Designing a helical minibinder for bacterial hypoxanthine-guanine phosphoribosyltransferase

The binder covers a surface of bacterial hypoxanthine-guanine phosphoribosyltransferase, a purine salvage enzyme, where a long loop runs beside a helix and the edge of a sheet. All structures and binding effects described here come from computation and still await experimental testing.

Target sequence: MKIEDAVKNSKILYSYNEINNGISNIADACNEHFKKIKNNVTLLPVMKGALPFAGHLIPKLLFNTDIEYIHVTRYHQNLGTKNCNWIYKPDISAIKNKDILVLDDILDEGVTLLNIKDKLKSMGARSIVTAVLFDKTINQKKSTLADFVGLEVPDKYVYGFGLDFKGGGRNLPNLYSHDEQ

Starting binder, 64 residues in two helices: MTLAEQMEKLQKRAARKERQIKEQEREMRRNGATEEAEDELRKLEINLAQAQVEMRKVAKAMAQ

Predicted structure:
Amino acid sequence: MKIEDAVKNSKILYSYNEINNGISNIADACNEHFKKIKNNVTLLPVMKGALPFAGHLIPKLLFNTDIEYIHVTRYHQNLGTKNCNWIYKPDISAIKNKDILVLDDILDEGVTLLNIKDKLKSMGARSIVTAVLFDKTINQKKSTLADFVGLEVPDKYVYGFGLDFKGGGRNLPNLYSHDEQ
Amino acid sequence: MTLAEQMEKLQKRAARKERQIKEQEREMRRNGATEEAEDELRKLEINLAQAQVEMRKVAKAMAQ
Repeated sequence: MKIEDAVKNSKILYSYNEINNGISNIADACNEHFKKIKNNVTLLPVMKGALPFAGHLIPKLLFNTDIEYIHVTRYHQNLGTKNCNWIYKPDISAIKNKDILVLDDILDEGVTLLNIKDKLKSMGARSIVTAVLFDKTINQKKSTLADFVGLEVPDKYVYGFGLDFKGGGRNLPNLYSHDEQ
Repeated sequence: MTLAEQMEKLQKRAARKERQIKEQEREMRRNGATEEAEDELRKLEINLAQAQVEMRKVAKAMAQ
């Protein structure tokens, strides 16, 4: 299905302006949390979906930062495990004894975010704070929660603003929910 | 979305977080307060406080 056809069968869940308001609220929470931290906070956007979120958030942060990134995917073919495929992570020197702010696009079941937190702990992070732009409302207990959340989304297939629909649509400014037919 | 619609969504979010906090507190009383359980409660409390800050911002905008 082409992205134009998907958009025709979708509704706008959040406009670009509403998403920006959510990002500003996350920035306020992050700025308050890190207000008295003197050392650089290491930022870890979770690629690729968090790229638009990070690009809008980072210039709103009022504390000193080092910018890194991570890129992980979840292996569904490894049934019965909570494993992730780590395509990229920084060297341990960028993580060890650092205060970390993880930036993720969406918190669904929390499996990926939990794996990220566990990996960063094993690399010796001093502290790990997590911010997610979209928090999906699901009917089960999540594997982990985020410290800061921007906007709630229903338990539906959502795309846009970093989230893809079958490989497309990450560049769309709005968040859409897809109505399956 | 109108300011009134934003307030309604925030009120529902806050109410949901309040219920989750009560459920987590009950679970911790029955099953013990592990470090993970305390961390989850802390995050739920932060999420509620964040929603309440956002509600105050929307309320201020509605008064203008």

Each step changes the template, meaning the best design so far, and is judged against it.

Step 1. What does K57F do in the binder's second helix? Result: It is expected to reduce affinity sharply. K57 hydrogen-bonds to target N25 and forms a salt bridge with D28. Phenylalanine can do neither, which may be why the variant has no reliable docked position.

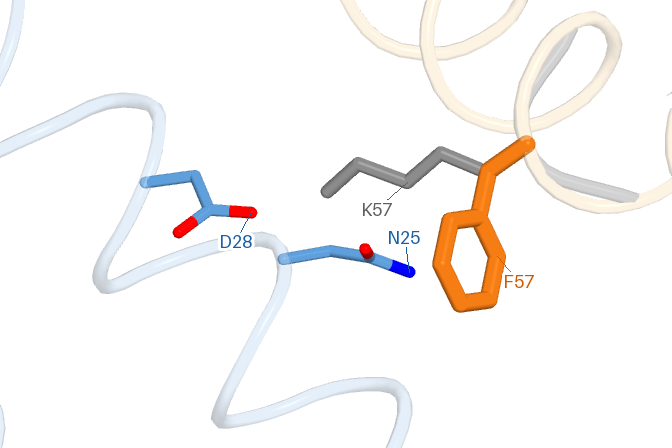
K57F overlaid on the template's pose near target N25 and D28, with the old side chain gray, the new one orange and target residues blue. Here and below, any dashes link polar atoms that lie close in one sampled model; some don't hold up in repeat predictions, and the text doesn't count them.

Step 2. What follows from D39N, also in the second helix? Result: The predicted effect is strongly negative. Binder D39 has no steady contact to lose, yet the variant's placement becomes uncertain. Removing a negative charge may matter, but the contacts offer no explanation.

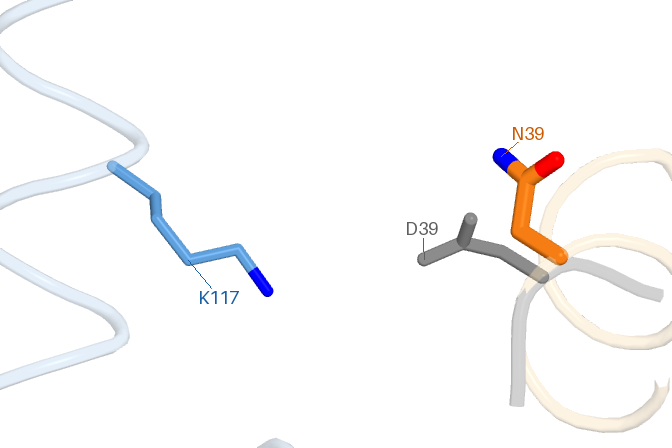
D39N with target K117.

Step 3. How does R16K fare in the first helix? Result: The modelled interface deteriorates greatly. Binder R16 forms a salt bridge with target E152, and with lysine no dependable pose emerges. The charge is the same, so arginine's reach and broad hydrogen-bonding tip may be what counts.

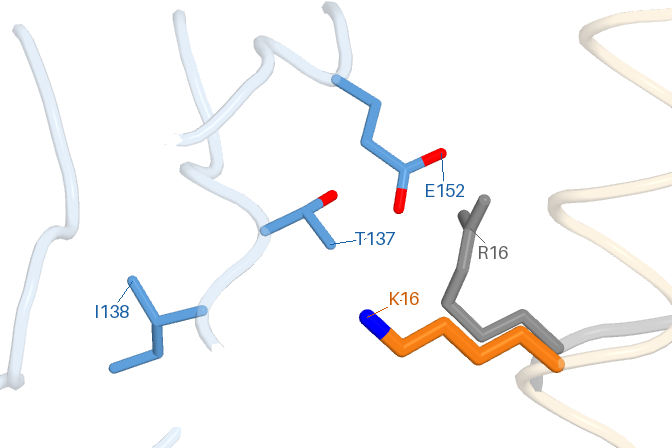
R16K with target T137, I138 and E152.

Step 4. What happens when E40L is paired with K57M? Result: The pair is expected to reduce affinity. Nonpolar side chains replace two salt bridge partners, binder E40 for target K141 and binder K57 for D28. The pose becomes unreliable, and either change could be responsible.

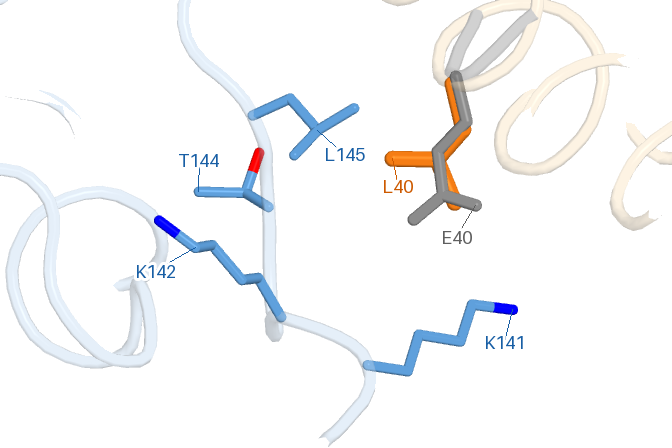
E40L with target K141, K142, T144 and L145.

Step 5. What about D39R with K57L? Result: The predicted effect is negative and large, leaving the binder without a settled position. Leucine cannot reproduce K57's polar bonds to target N25 and D28, while arginine reverses the charge at binder position 39. Their separate effects are unknown.

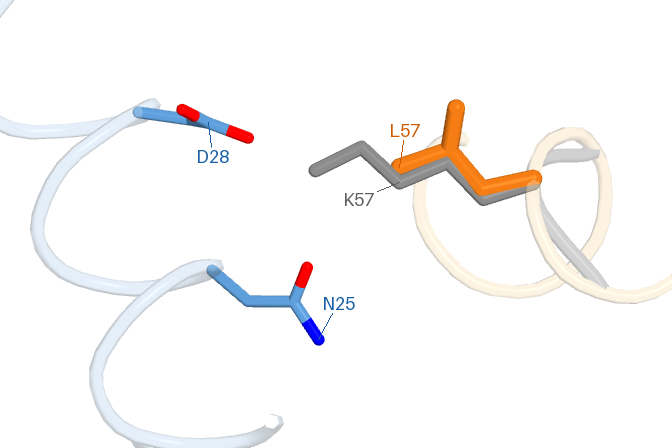
K57L overlaid on the template's pose near target N25 and D28.

Step 6. How do D39E, I46V and Q50M act together? Result: The modelled interface deteriorates, and docking is uncertain. In the template, binder I46 and Q50 rest against target F148, and Q50 hydrogen-bonds to the V149 backbone. Valine is smaller and methionine lacks the amide, so both are plausible causes, though none of the three changes is isolated.

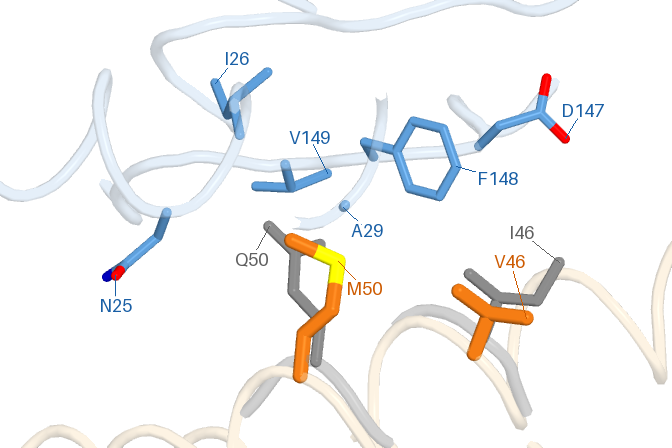
Q50M and I46V with target N25, I26, A29, D147, F148 and V149.

Step 7. What does M1N do at the binder's N-terminus? Result: Predicted affinity stays about level, and the template is retained. Asparagine gives up methionine's contacts with target Y14 and E18. Elsewhere, binder E40 gains packing against L145 and N47 loses its bond to the A146 backbone. Methionine's contacts appear dispensable.

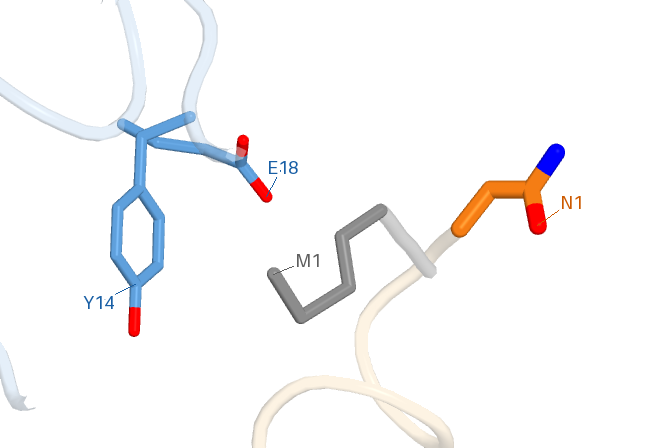
M1N with target Y14 and E18.

Step 8. What comes of R16Q, N47H and E54Y? Result: The trio is expected to reduce affinity substantially. It removes the charge that pairs with target E152, replaces the amide bonded to the A146 and D147 backbone, and puts a bulky ring beside N25. With no trustworthy pose, the loss cannot be apportioned.

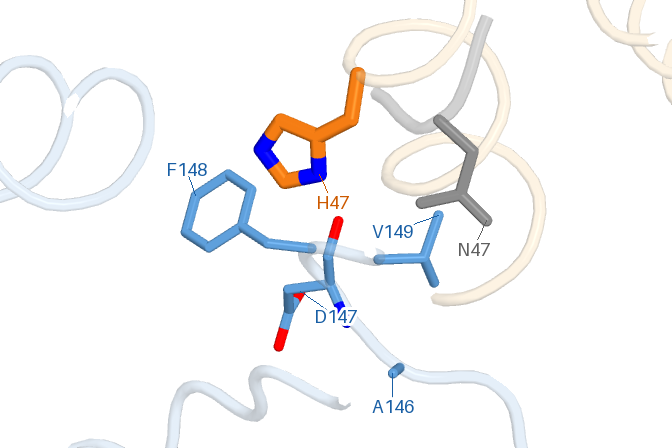
N47H overlaid on the template's pose near target A146, D147, F148 and V149.

Step 9. How does M1L combined with N47Y turn out? Result: The predicted effect is negative, with no clear binding position. Leucine resembles the methionine touching target Y14 and E18, whereas tyrosine is much larger than the asparagine bonded to the target loop's backbone. N47Y is the likelier cause, but is not tested alone.

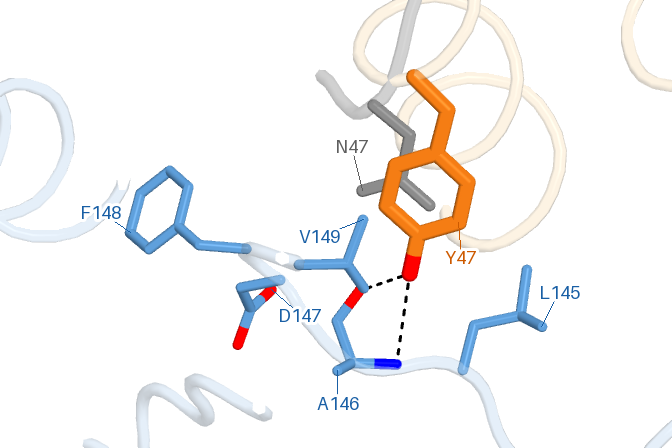
N47Y with target L145, A146, D147, F148 and V149.

Step 10. What is the effect of N31E in the first helix? Result: The modelled interface is essentially unchanged, and the change is not kept. Neither side chain makes steady contact with the target, so the added charge presumably has nothing to act on.

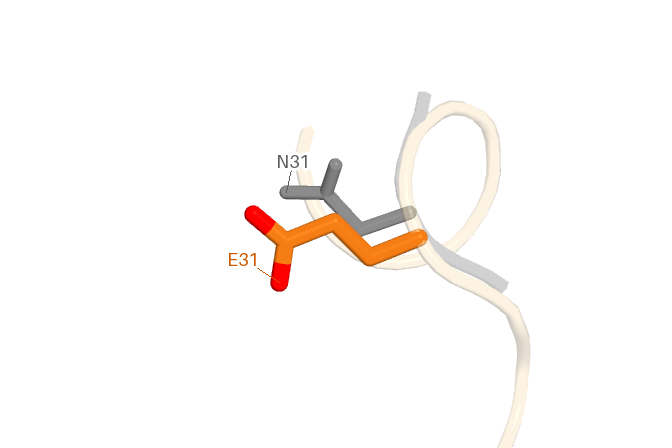
N31E, with no target residue near enough to draw.

Step 11. What does K43S do in the second helix? Result: It is expected to enhance affinity greatly, and the variant becomes the template. Binder K43 lies against target L145 and D147 but brings its positive charge close to K117. Serine probably relieves that repulsion, while still touching L145 and adding a hydrogen bond to D147. Binder E40, I46 and Q50 gain contacts with L145, D147 and A29 respectively, although M1 loses its packing against Y14 and E18.

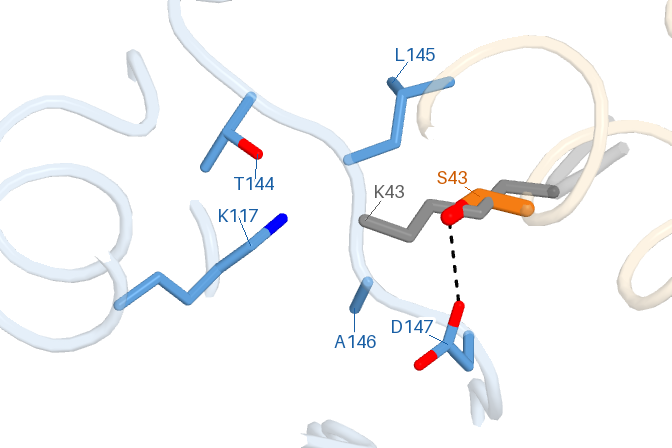
K43S with target K117, T144, L145, A146 and D147.

Step 12. What happens with M1Q, R13L and E54Y? Result: The modelled interface deteriorates markedly. Binder R13 now has a salt bridge with target E152, which leucine merely grazes. Q1 loses the backbone hydrogen bond to E18, while Y54 touches N25 as glutamate does. The missing salt bridge is a reasonable suspect, though unproven.

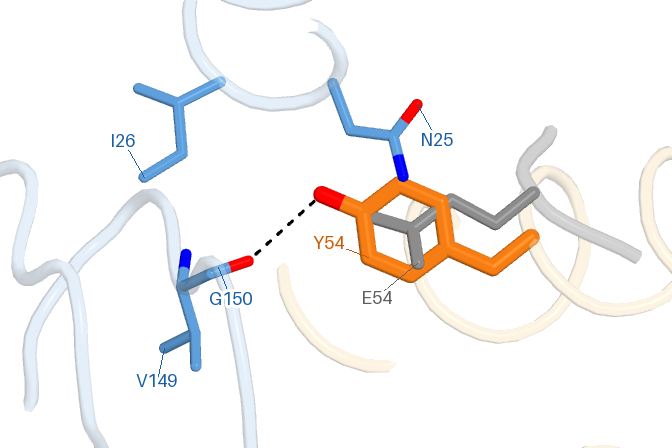
E54Y with target N25, I26, V149 and G150.

Step 13. How do L44Y, Q50K and E54D fare? Result: A large drop in affinity is predicted, and the pose is no longer dependable. The changes enlarge the residue against target L145, shorten the one against N25, and put a charge where Q50 meets A29, F148 and the V149 backbone. Any of these could disturb the fit.

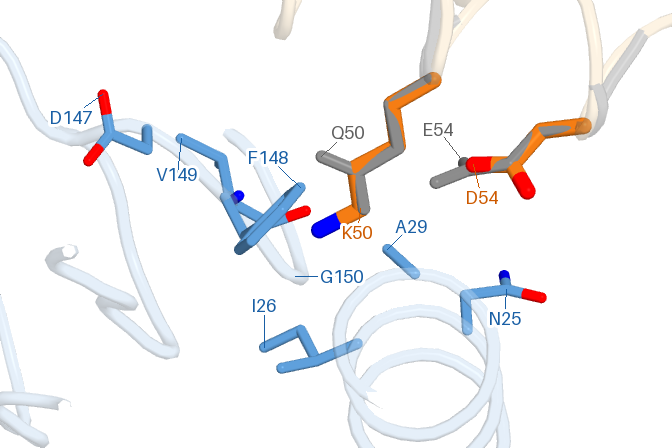
Q50K and E54D overlaid on the template's pose near target N25, I26, A29, F148 and V149.

Step 14. What follows from K9M in the first helix? Result: The predicted effect is neutral, so K9 stays. Both lysine and methionine only brush target Y14, apparently too lightly for their chemistry to matter.

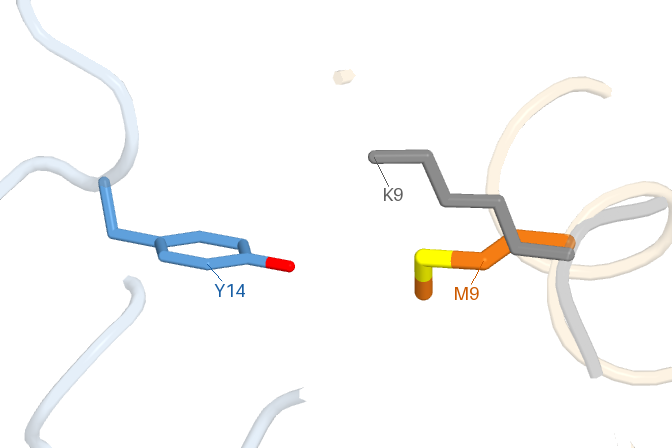
K9M with target Y14.

Step 15. What do M1R and E40W do together? Result: The modelled interface improves, and both enter the template. Binder R1 forms a salt bridge with target E18, hydrogen-bonds to the L13 backbone and packs against Y14 and E18. W40 gives up glutamate's salt bridge but spreads across target K141, K142, T144 and L145. Its broad ring probably suits the nonpolar parts of those side chains, though the gain belongs to the pair.

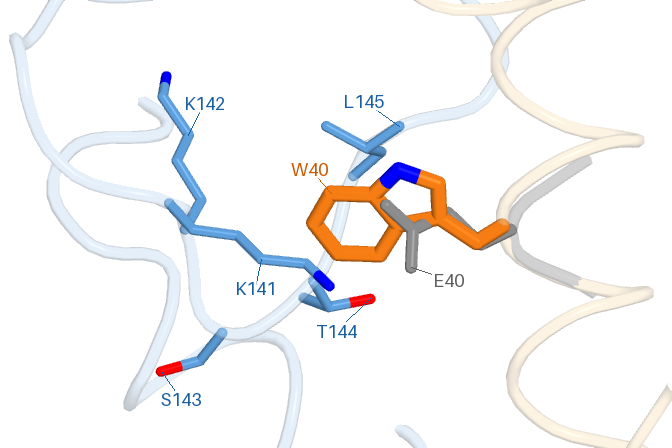
E40W with target K141, K142, S143, T144 and L145.

Step 16. What about D39N with N47L? Result: The predicted effect is strongly negative. Leucine touches target F148 and V149 but cannot make asparagine's hydrogen bonds to the A146 and D147 backbone. Binder S43 and I46 also lose their D147 contacts, although W40 reaches S143. N39 loses a faint contact with K121, and since D39N alone is costly in step 2, both changes may contribute.

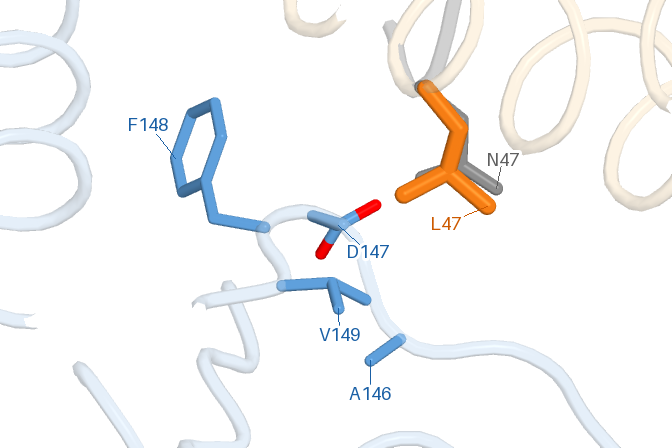
N47L with target A146, D147, F148 and V149.

Step 17. How do Q6E, D39E and I46M combine? Result: They are expected to enhance affinity, and all three are carried forward. The longer acid at binder position 39 turns a glancing contact with target K121 into a salt bridge. M46 preserves packing against D147 and F148, and position 6 has no steady contact before or after. The bridge is a plausible source of the gain, but D39E also appears in the losing step 6, so context seems to matter.

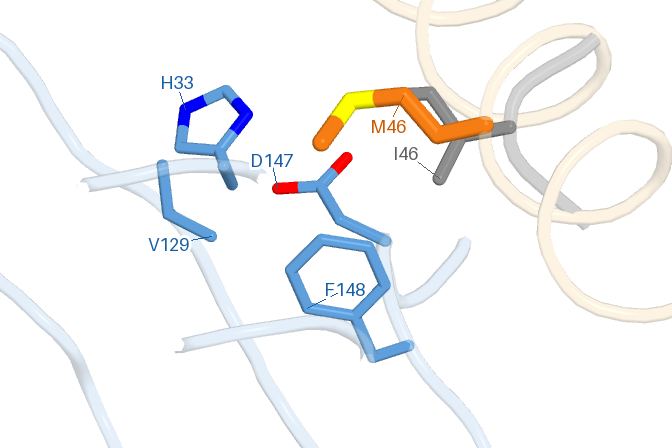
I46M with target H33, V129, D147 and F148.

Step 18. What comes of E6T with N47K? Result: Predicted affinity barely moves, and the template stands. Binder T6 stays clear of the target, while K47 still hydrogen-bonds to the A146 backbone and meets D147 backbone to backbone. Binder E35 gains a salt bridge with K121, and M46 reaches H33 and V129. These gains may be offset as R1 loses its Y14 packing and E18 salt bridge, and R13 its packing against E152.

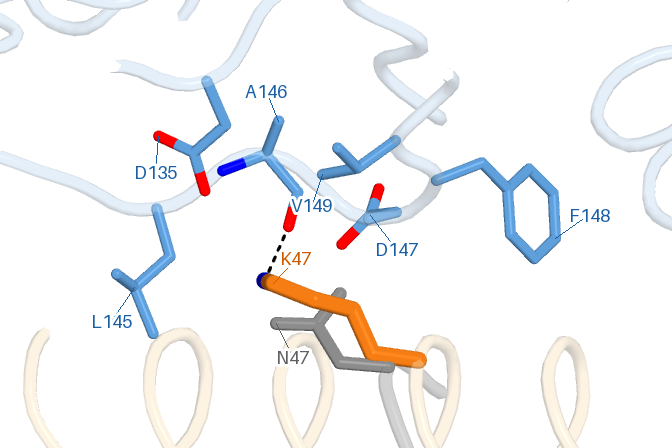
N47K with target D135, L145, A146, D147, F148 and V149.

The best design comes from step 17 and carries M1R, Q6E, D39E, E40W, K43S and I46M. Its modelled interface is confidently placed and far better than the starting one.

Final binder: RTLAEEMEKLQKRAARKERQIKEQEREMRRNGATEEAEEWLRSLEMNLAQAQVEMRKVAKAMAQ

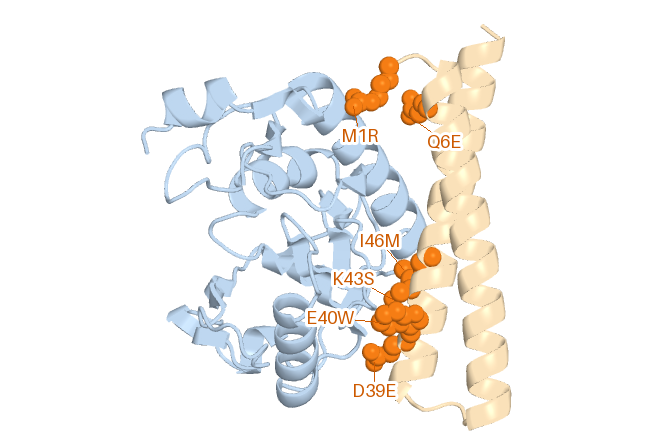
The final complex, with the target pale blue, the binder pale orange and the side chains that differ from the start as orange spheres.

What does this target want from a binder? The predictions favor a helix laid along the target loop from K141 to V149, with a small polar residue at binder position 43 and a hydrogen-bonding side chain, asparagine or lysine, at 47. The best design surrounds these with packing from W40, L44 and M46, while Q50 both packs and bonds to the target backbone.

Around this core, the predictions favor complementary charges: binder K57 for target D28, R13 and R16 for E152, E39 for K121, and R1 for E18. The support for R13, E39, R1 and W40 comes only from combined changes. Binder positions 6, 9 and 31 appear tolerant.

They disfavor lysine at 43 beside target K117, loss of the acid at 39, nonpolar residues at 57 and even lysine in place of R16. Variants with leucine or a ring at 47 also fare poorly, though always alongside other changes.